Student: The target is a bacterial lipid/polyisoprenoid-binding YceI-like domain-containing protein: MSVPIPAGTYVIDPSHTEVGFVARHAMVTKVRGYFRAVEGQIVVADEFANSSATATMKVDSVDTGNGDRDGHLKSADFFDAENTPEITFVSTGIKDVKGDEFTLVGDLTIKGITKPVELETEFNGAATDPFGNARIGFSAETEVEREDWGLTWNAALETGGVLVSKKIKLVLDISAIKQA

The starting nanobody, numbered sequentially along its chain, is: QVQLVESGGGLVQPGGSLRLSCAASGFVLRVAAMNWVRQPPGKGLEWVSGITAKGDTITYADSVEGRFTIIRDNDKKMVYLQMTSLKTEDTAVYYCAKDVFPDSIGNPDNLDFDSEGQGTQVTVSS

Predicted starting complex, target first:
């Protein structure tokens, strides 16, 4: 890191955090979605490479701006929110640190299936907010294959005549507040 | 949050040159495709140029090919548009646009980009 991040535990601020995804729709347009309910924490170690992060997203908070699509995504044919209501991430390591950029390695669990992912991450800075909180920010992105988590059915295609891509871009904008 | 700040516009005579700059922050520039689009007076957006995240594919609209050059500098978090041999038809507000897909460039019929900045005005007039 070009600027040291004070060691400590930071709690994800869901009101300034976006957990997003983007898929190609019919090879022509993009569909964006978000998980609006997120919680988690970031533990910054004295040695940054020993830092860790966890996050939990509620499946039923999925929001693509289309109620019919959101309903299909929550169904048993896709995320199966009734039986697998949470998506979780647990970091397992940090590698390739160069300046404020690094790769965050971790286990992503969707629909009960756990697979390793690598998040291309940038530290955006630290600040004291107007309420006196020590705040840190990160941006992260990765591309995943949804079928690796068993997300193979495409009920949304049948209702709208629309093909949703197998490759999904995860786009994260994280804000976290240091705990006392 | 994604922030794109365009600058470098101005008033120039036909045949002149300008270099537009786009300062990018709040995302990982090196994994994003970057595009320039423009909005001529009273018209919709039109795509101008794009560069892939790897920088291995660069494309231009037919109307600007040979006159404009797109450049990315991932270390400085900057994207540029070097414009030469400017014509009155190039008068527009120019925007830098991010796309999360690393190869999303060169689609003049689809300008669905992730974000756009405030733009910078280029006016070509004698």
């Amino acid at each position: 890191m070009s600027v040291p991040i004070p060691a400590g535990t930071y709690v994800i601020d869901p009101s300034h955090t976006e957990v997003g995804f983007v898929a190609r729709h019919a090879m022509v347009t993009k569909v964006r979605g978000y998980f609006r309910a997120v919680e988690g924490q970031i533990v910054v170690a004295d040695e940054f490479a020993n830092s860790s992060a966890t996050a939990t997203m509620k499946v039923d908070s999925v929001d693509t701006g289309n109620g019919d699509r959101d309903g299909h995504l929550k169904s048993a044919d896709f995320f199966d929110a009734e039986n697998t209501p949470e998506i979780t991430f647990v970091s397992t390591g940090i590698k390739d640190v160069k300046g404020d950029e690094f790769t965050l390695v971790g286990d992503l669990t969707i629909k009960g299936i756990t697979k390793p992912v690598e998040l291309e991450t940038e530290f955006n800075g630290a600040a004291t907010d107007p309420f006196g909180n020590a705040r840190i920010g990160f941006s992260a992105e990765t591309e995943v294959e949804r079928e690796d988590w068993g997300l193979t059915w495409n009920a949304a295609l049948e209702t709208g005549g629309v093909l949703v891509s197998k490759k999904i871009k995860l786009v994260l904008d994280i804000s976290a507040i240091k705990q006392a | 949050q994604v922030q794109l700040v365009e600058s470098g516009g101005g008033l120039v005579q036909p045949g002149g040159s300008l270099r537009l700059s786009c300062a990018a922050s709040g995302f990982v520039l090196r994994v994003a495709a970057m595009n320039w689009v423009r909005q001529p007076p009273g018209k919709g957006l039109e795509w101008v140029s794009g560069i892939t995240a790897k920088g291995d594919t660069i494309t231009y609209a037919d109307s600007v090919e040979g006159r404009f050059t797109i450049i990315r500098d991932n270390d400085k978090k900057m994207v540029y548009l070097q414009m030469t041999s400017l014509k009155t038809e190039d008068t527009a507000v120019y925007y830098c646009a991010k796309d999360v897909f690393p190869d999303s460039i060169g689609n003049p019929d689809n300008l669905d980009f992730d974000s756009e900045g405030q733009g910078t005005q280029v006016t070509v007039s004698s």

Tutor: All structures and outcomes here come from computed predictions, not measurements.

Student: If we make K98R, N110Q and F113W in the binder, do we lose affinity?

Tutor: Yes, predicted affinity falls. Originally, binder K98 forms a salt bridge with target E141, N110 hydrogen-bonds to the backbone of target V28, and F113 grazes target K30 and R32. With all three enlarged, the binder cannot be placed reliably, and no single replacement can be blamed.

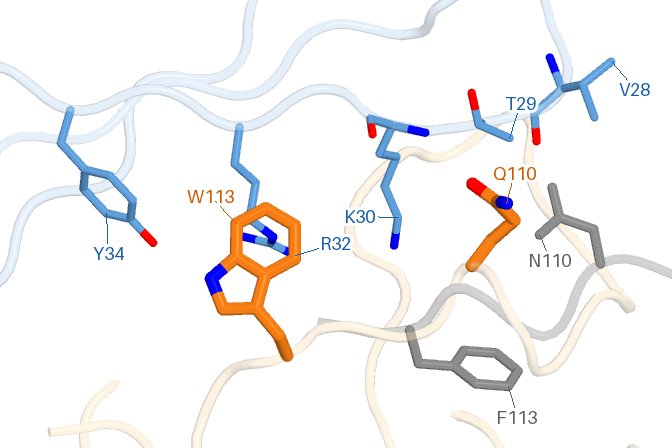
N110Q and F113W are overlaid on the earlier pose, with old side chains gray, new ones orange, and target V28, K30 and R32 blue. Here and below, any dashes link polar atoms that lie close in one sampled model; some don't hold up in repeat predictions, and the text doesn't count them.

Student: Does D109N make the binder stick better?

Tutor: Yes, it improves predicted binding, and this becomes the working design. The replacement removes a negative charge, but neither residue touches the target steadily, so the contacts do not explain the gain.

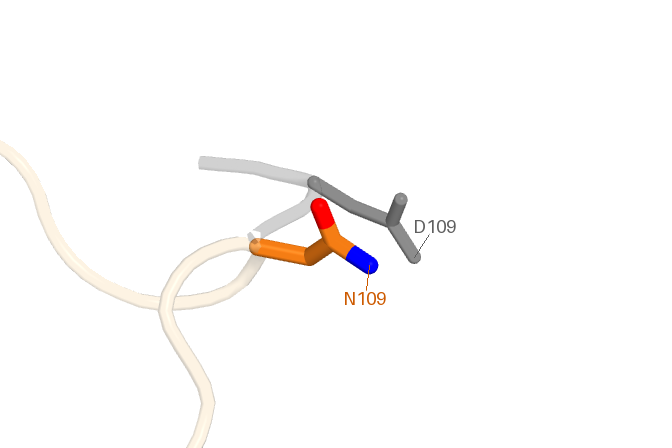
D109N is shown with no target residue close enough to draw.

Student: Compared with the working design, has the F27Y version improved binding?

Tutor: No, predicted binding has declined sharply. Binder F27 only brushes target E122, S139 and E141, and tyrosine leaves no dependable pose. There may be little room for an extra hydroxyl on an already bulky ring.

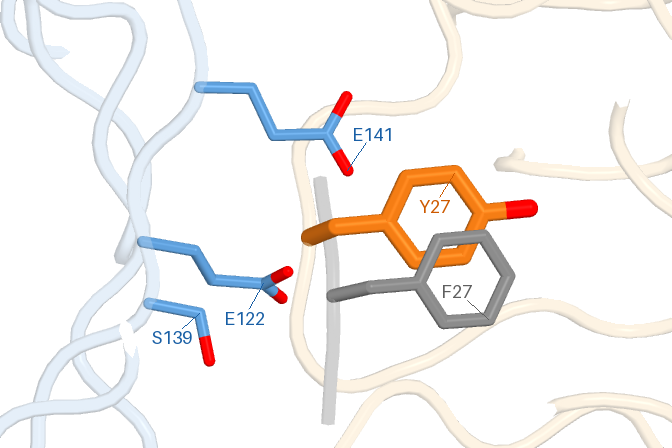
F27Y appears beside target E122, S139 and E141.

Student: How's binding affected by A32S, A53S and S104Q?

Tutor: Negatively, in the prediction. Binder position 32 gains a faint contact with target E141, position 53 still has no steady partner, and Q104 hydrogen-bonds to target R24, which serine only grazed. Binder D114 also settles against target K30. These added contacts leave the decline unexplained.

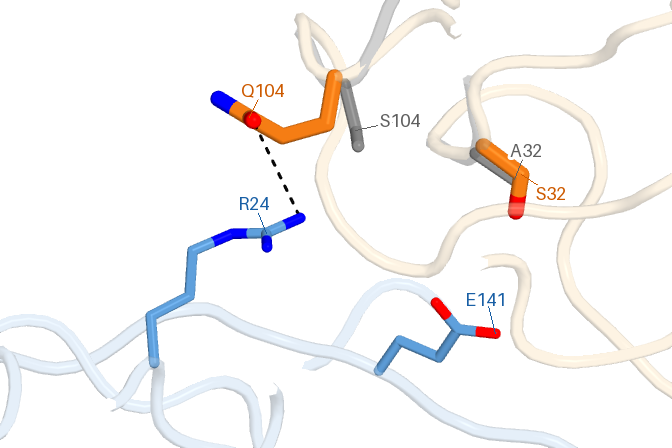
S104Q and A32S appear with target R24 and E141.

Student: What are F27Y and R30F together likely to do to binding?

Tutor: Likely diminish it greatly, with no convincing complex predicted. Binder R30 forms salt bridges with target E101 and E120, which phenylalanine cannot make. However, F27Y is already damaging alone, so this round says little about R30F itself.

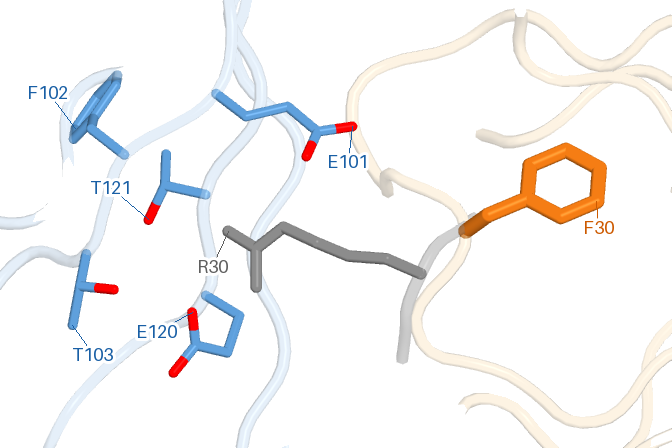
R30F is overlaid on the earlier pose near target E101, E120 and T121.

Student: If we make S104D, do we lose affinity?

Tutor: Yes, computed affinity falls. A light touch on target R24 becomes a salt bridge, and binder D112 gains another with target R32. The contacts do not account for the loss, though stripping water from charged groups can cost more than pairing them returns.

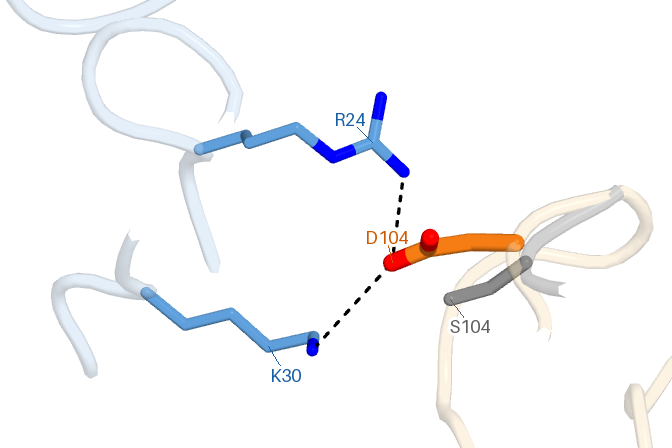
S104D is shown with target R24 and K30.

Student: Does R30L make the binder stick better?

Tutor: No, it makes predicted binding much worse, and the pose becomes uncertain. Leucine keeps a hydrocarbon chain but lacks the positive charge that pairs with target E101 and E120. As the only replacement in this round, it suggests that this acidic patch needs those salt bridges.

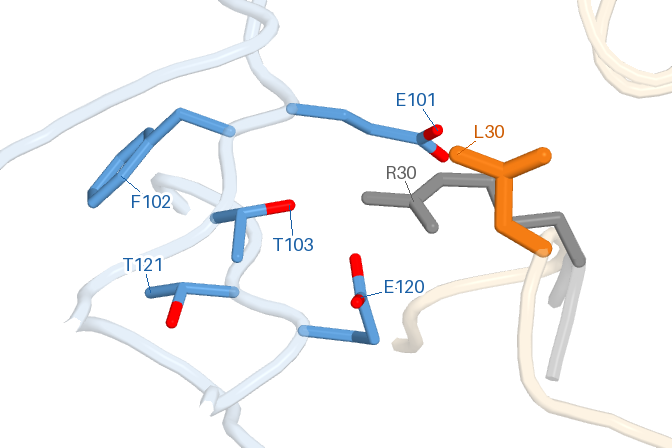
R30L appears near target E101, E120 and T121.

Student: Against the working design, has the version with F27V, V31Q and S104T improved binding?

Tutor: No, modelled binding has declined. Binder V27 keeps phenylalanine's faint contacts. Q31, like valine, rests against target E120 and E141 and makes a backbone hydrogen bond to target K169. T104 adds packing and a hydrogen bond with target R24. Elsewhere, binder V28 trades target T121 for E141, and binder D112 pairs with target R32. No clear culprit emerges.

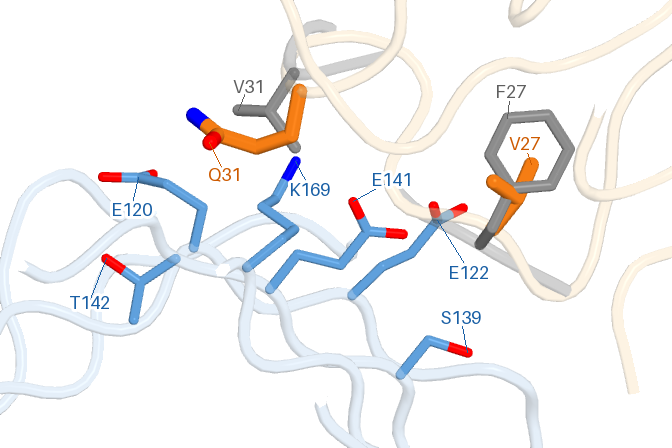
V31Q and F27V appear with target E120, E122, S139, E141 and K169.

Student: How's binding affected by V28T in the binder?

Tutor: Very negatively, by prediction. The valine lies against E120 and T121 on a target strand, whereas the threonine version finds no reliable placement. The side chains are similar in shape, so the likely problem is putting a hydroxyl where a nonpolar methyl fits.

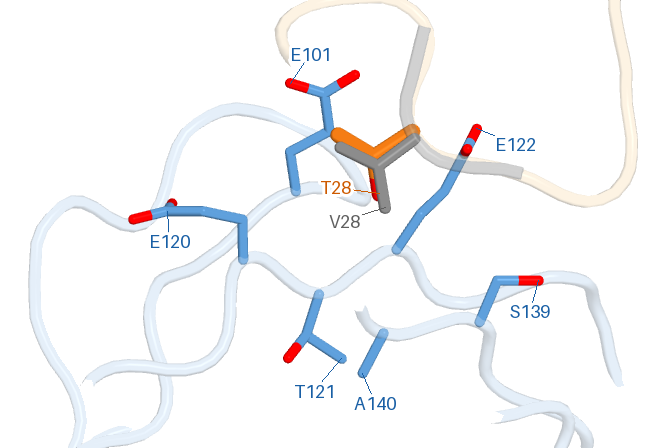
V28T is overlaid on the earlier pose near target E120, T121 and S139.

Student: What are A33V and N110D likely to do to binding?

Tutor: Likely diminish it severely, with no trustworthy pose computed. Binder A33 has no steady target contact, and N110 only skims target M27 and V28. Such sparse contacts explain little, and the added bulk cannot be separated from the added charge.

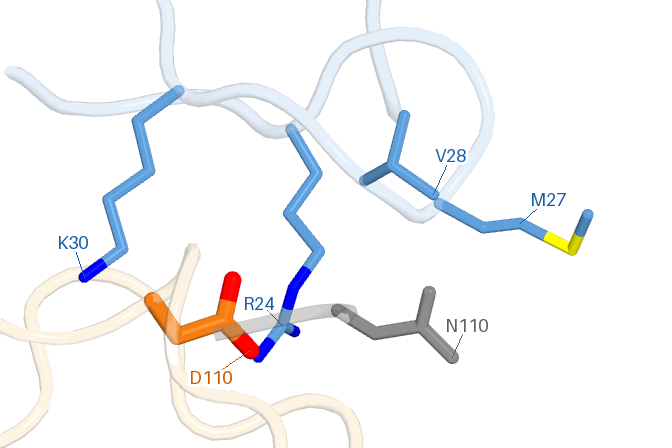
N110D is overlaid on the earlier pose beside target R24, M27, V28 and K30.

Student: If we make D112N and F113W, do we lose affinity?

Tutor: Yes, affinity is expected to fall. Binder N112 keeps the backbone hydrogen bond to target K30 and adds a bond to the backbone of target V28, but loses aspartate's packing against K30. W113 still grazes target K30 but no longer R32. Removing a negative charge beside these basic residues may hurt, though the tryptophan could also be responsible.

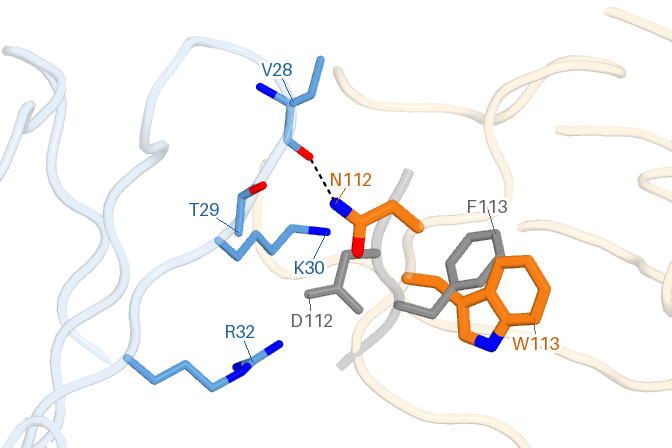
D112N and F113W appear with target V28, T29, K30 and R32.

Student: Does F101Y make the binder stick better?

Tutor: No, predicted binding is far worse. Binder F101 nestles among target V22, A23, R24, K30 and K169, while tyrosine yields no credible complex. Arginine and lysine have hydrocarbon stems that can line a nonpolar site, and this one probably accommodates the extra hydroxyl poorly.

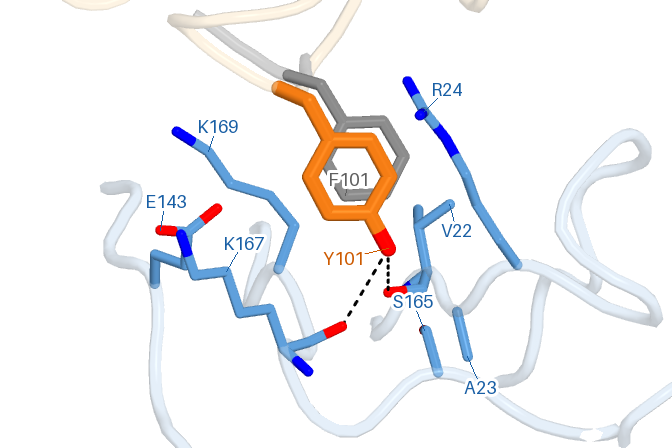
F101Y is shown among target V22, A23, R24 and K169.

Student: Compared with the working design, has the version with P102Y and F113Q improved binding?

Tutor: No, computed binding has declined steeply, leaving the pose unresolved. Binder P102 lightly touches target E143 and K169, as F113 does target K30 and R32. Losing either proline's rigidity or phenylalanine's ring might reshape the binder loop that carries F101.

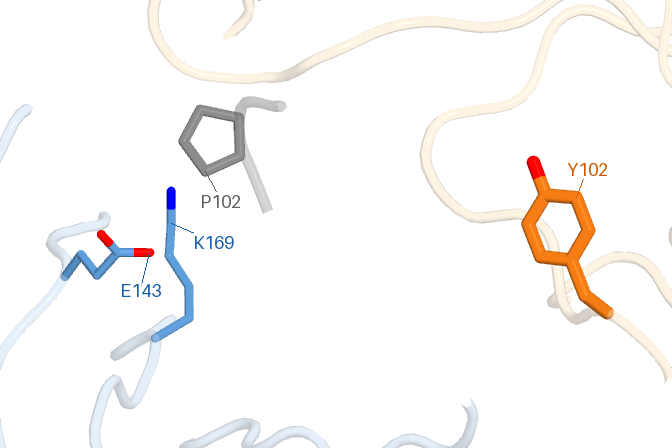
P102Y is overlaid on the earlier pose near target E143 and K169.

Student: How's binding affected by V28R, F101E and D112E?

Tutor: Very negatively, with no settled pose predicted. Charged side chains replace binder V28, which rests on target E120 and T121, and F101, which fills the site around target V22. D112E lengthens a residue held against target K30. Lost nonpolar packing is a plausible cause, but the three effects are entangled.

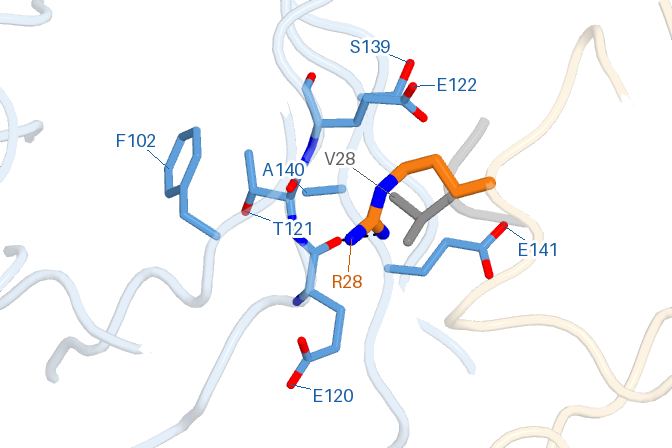
V28R appears with target E120, T121, S139 and E141.

Student: What are F27G, A53S and S104Q likely to do to binding?

Tutor: Likely enhance it, the prediction says, so all three join the working design. Binder G27 brushes target E122, S139 and now N124 instead of E141. S53 has no steady partner, while Q104 goes from serine's faint touch to hydrogen bonding and packing with target R24. Binder V28 shifts from target T121 to A140 and E141, binder R30 bonds to the backbone of target T121, and binder K77 loses its salt bridge with target E101.

Since A53S and S104Q fare worse when combined with A32S, glycine may be what helps here, perhaps by letting its neighbours reseat. It is not tested alone, however.

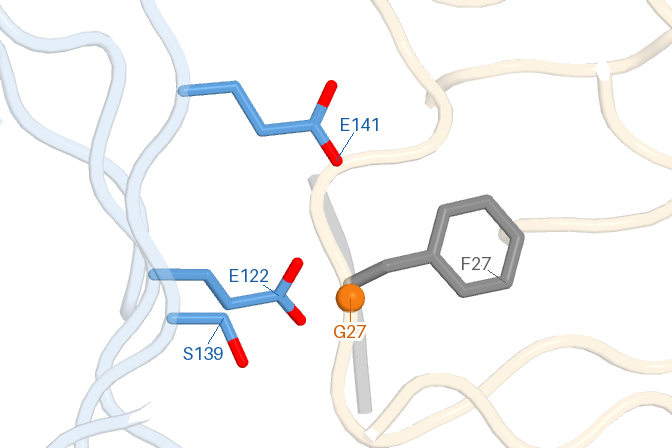
F27G is shown beside target E122, S139 and E141.

Student: If we make A32S and I58T, do we lose affinity?

Tutor: No, we gain predicted affinity, and both are kept. Binder S32 hydrogen-bonds to target E141, where alanine had no steady contact, and position 58 has no steady partner before or after. Binder V28 regains target T121, and P102 leans on target E143. Binder G26 loses its backbone bond to target S139, and V31 its packing against target E141. A32S also appears in a losing round, where it only grazes E141, so its value may depend on its neighbours, and I58T may contribute too.

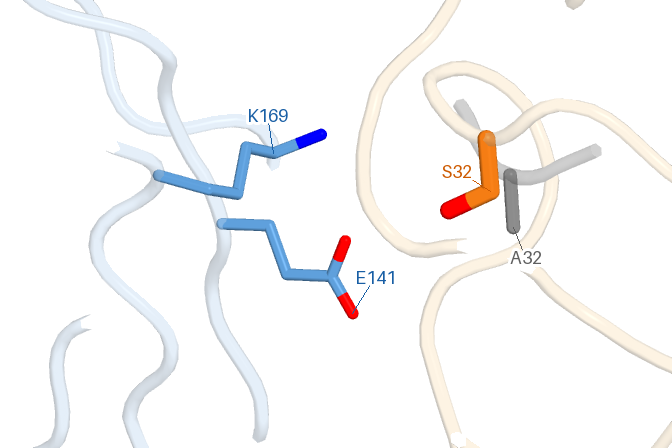
A32S appears with target E141 and K169.

Student: Which design is best overall?

Tutor: The one carrying F27G, A32S, A53S, I58T, S104Q and D109N, which has a confidently modelled interface and is predicted to bind far better than the start: QVQLVESGGGLVQPGGSLRLSCAASGGVLRVSAMNWVRQPPGKGLEWVSGITSKGDTTTYADSVEGRFTIIRDNDKKMVYLQMTSLKTEDTAVYYCAKDVFPDQIGNPNNLDFDSEGQGTQVTVSS

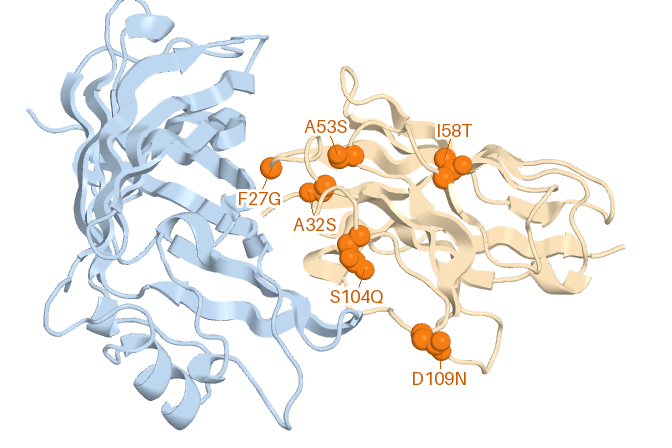
The final complex shows the target in pale blue and the binder in pale orange, with side chains that differ from the start as orange spheres.

Student: What does this target want from a binder?

Tutor: The predictions most clearly favor three binder residues: nonpolar V28 against the target strands around T121 and A140, positive R30 beside target E101 and E120, and the plain aromatic ring of F101 near target V22.

The favored design also matches charges, with binder K77 and K98 meeting target E122 and E141, and binder D99, D112 and D114 meeting the basic patch of target K30 and R32. Binder V100 adds packing against target V22, K169 and V171. Glycine at binder position 27 and neutral hydrogen-bonding side chains at 32 and 104 are supported only in combinations.

The predictions argue against adding hydroxyls through F27Y, V28T or F101Y, removing the charge at binder position 30, or placing aspartate at 104, even though it makes an extra salt bridge.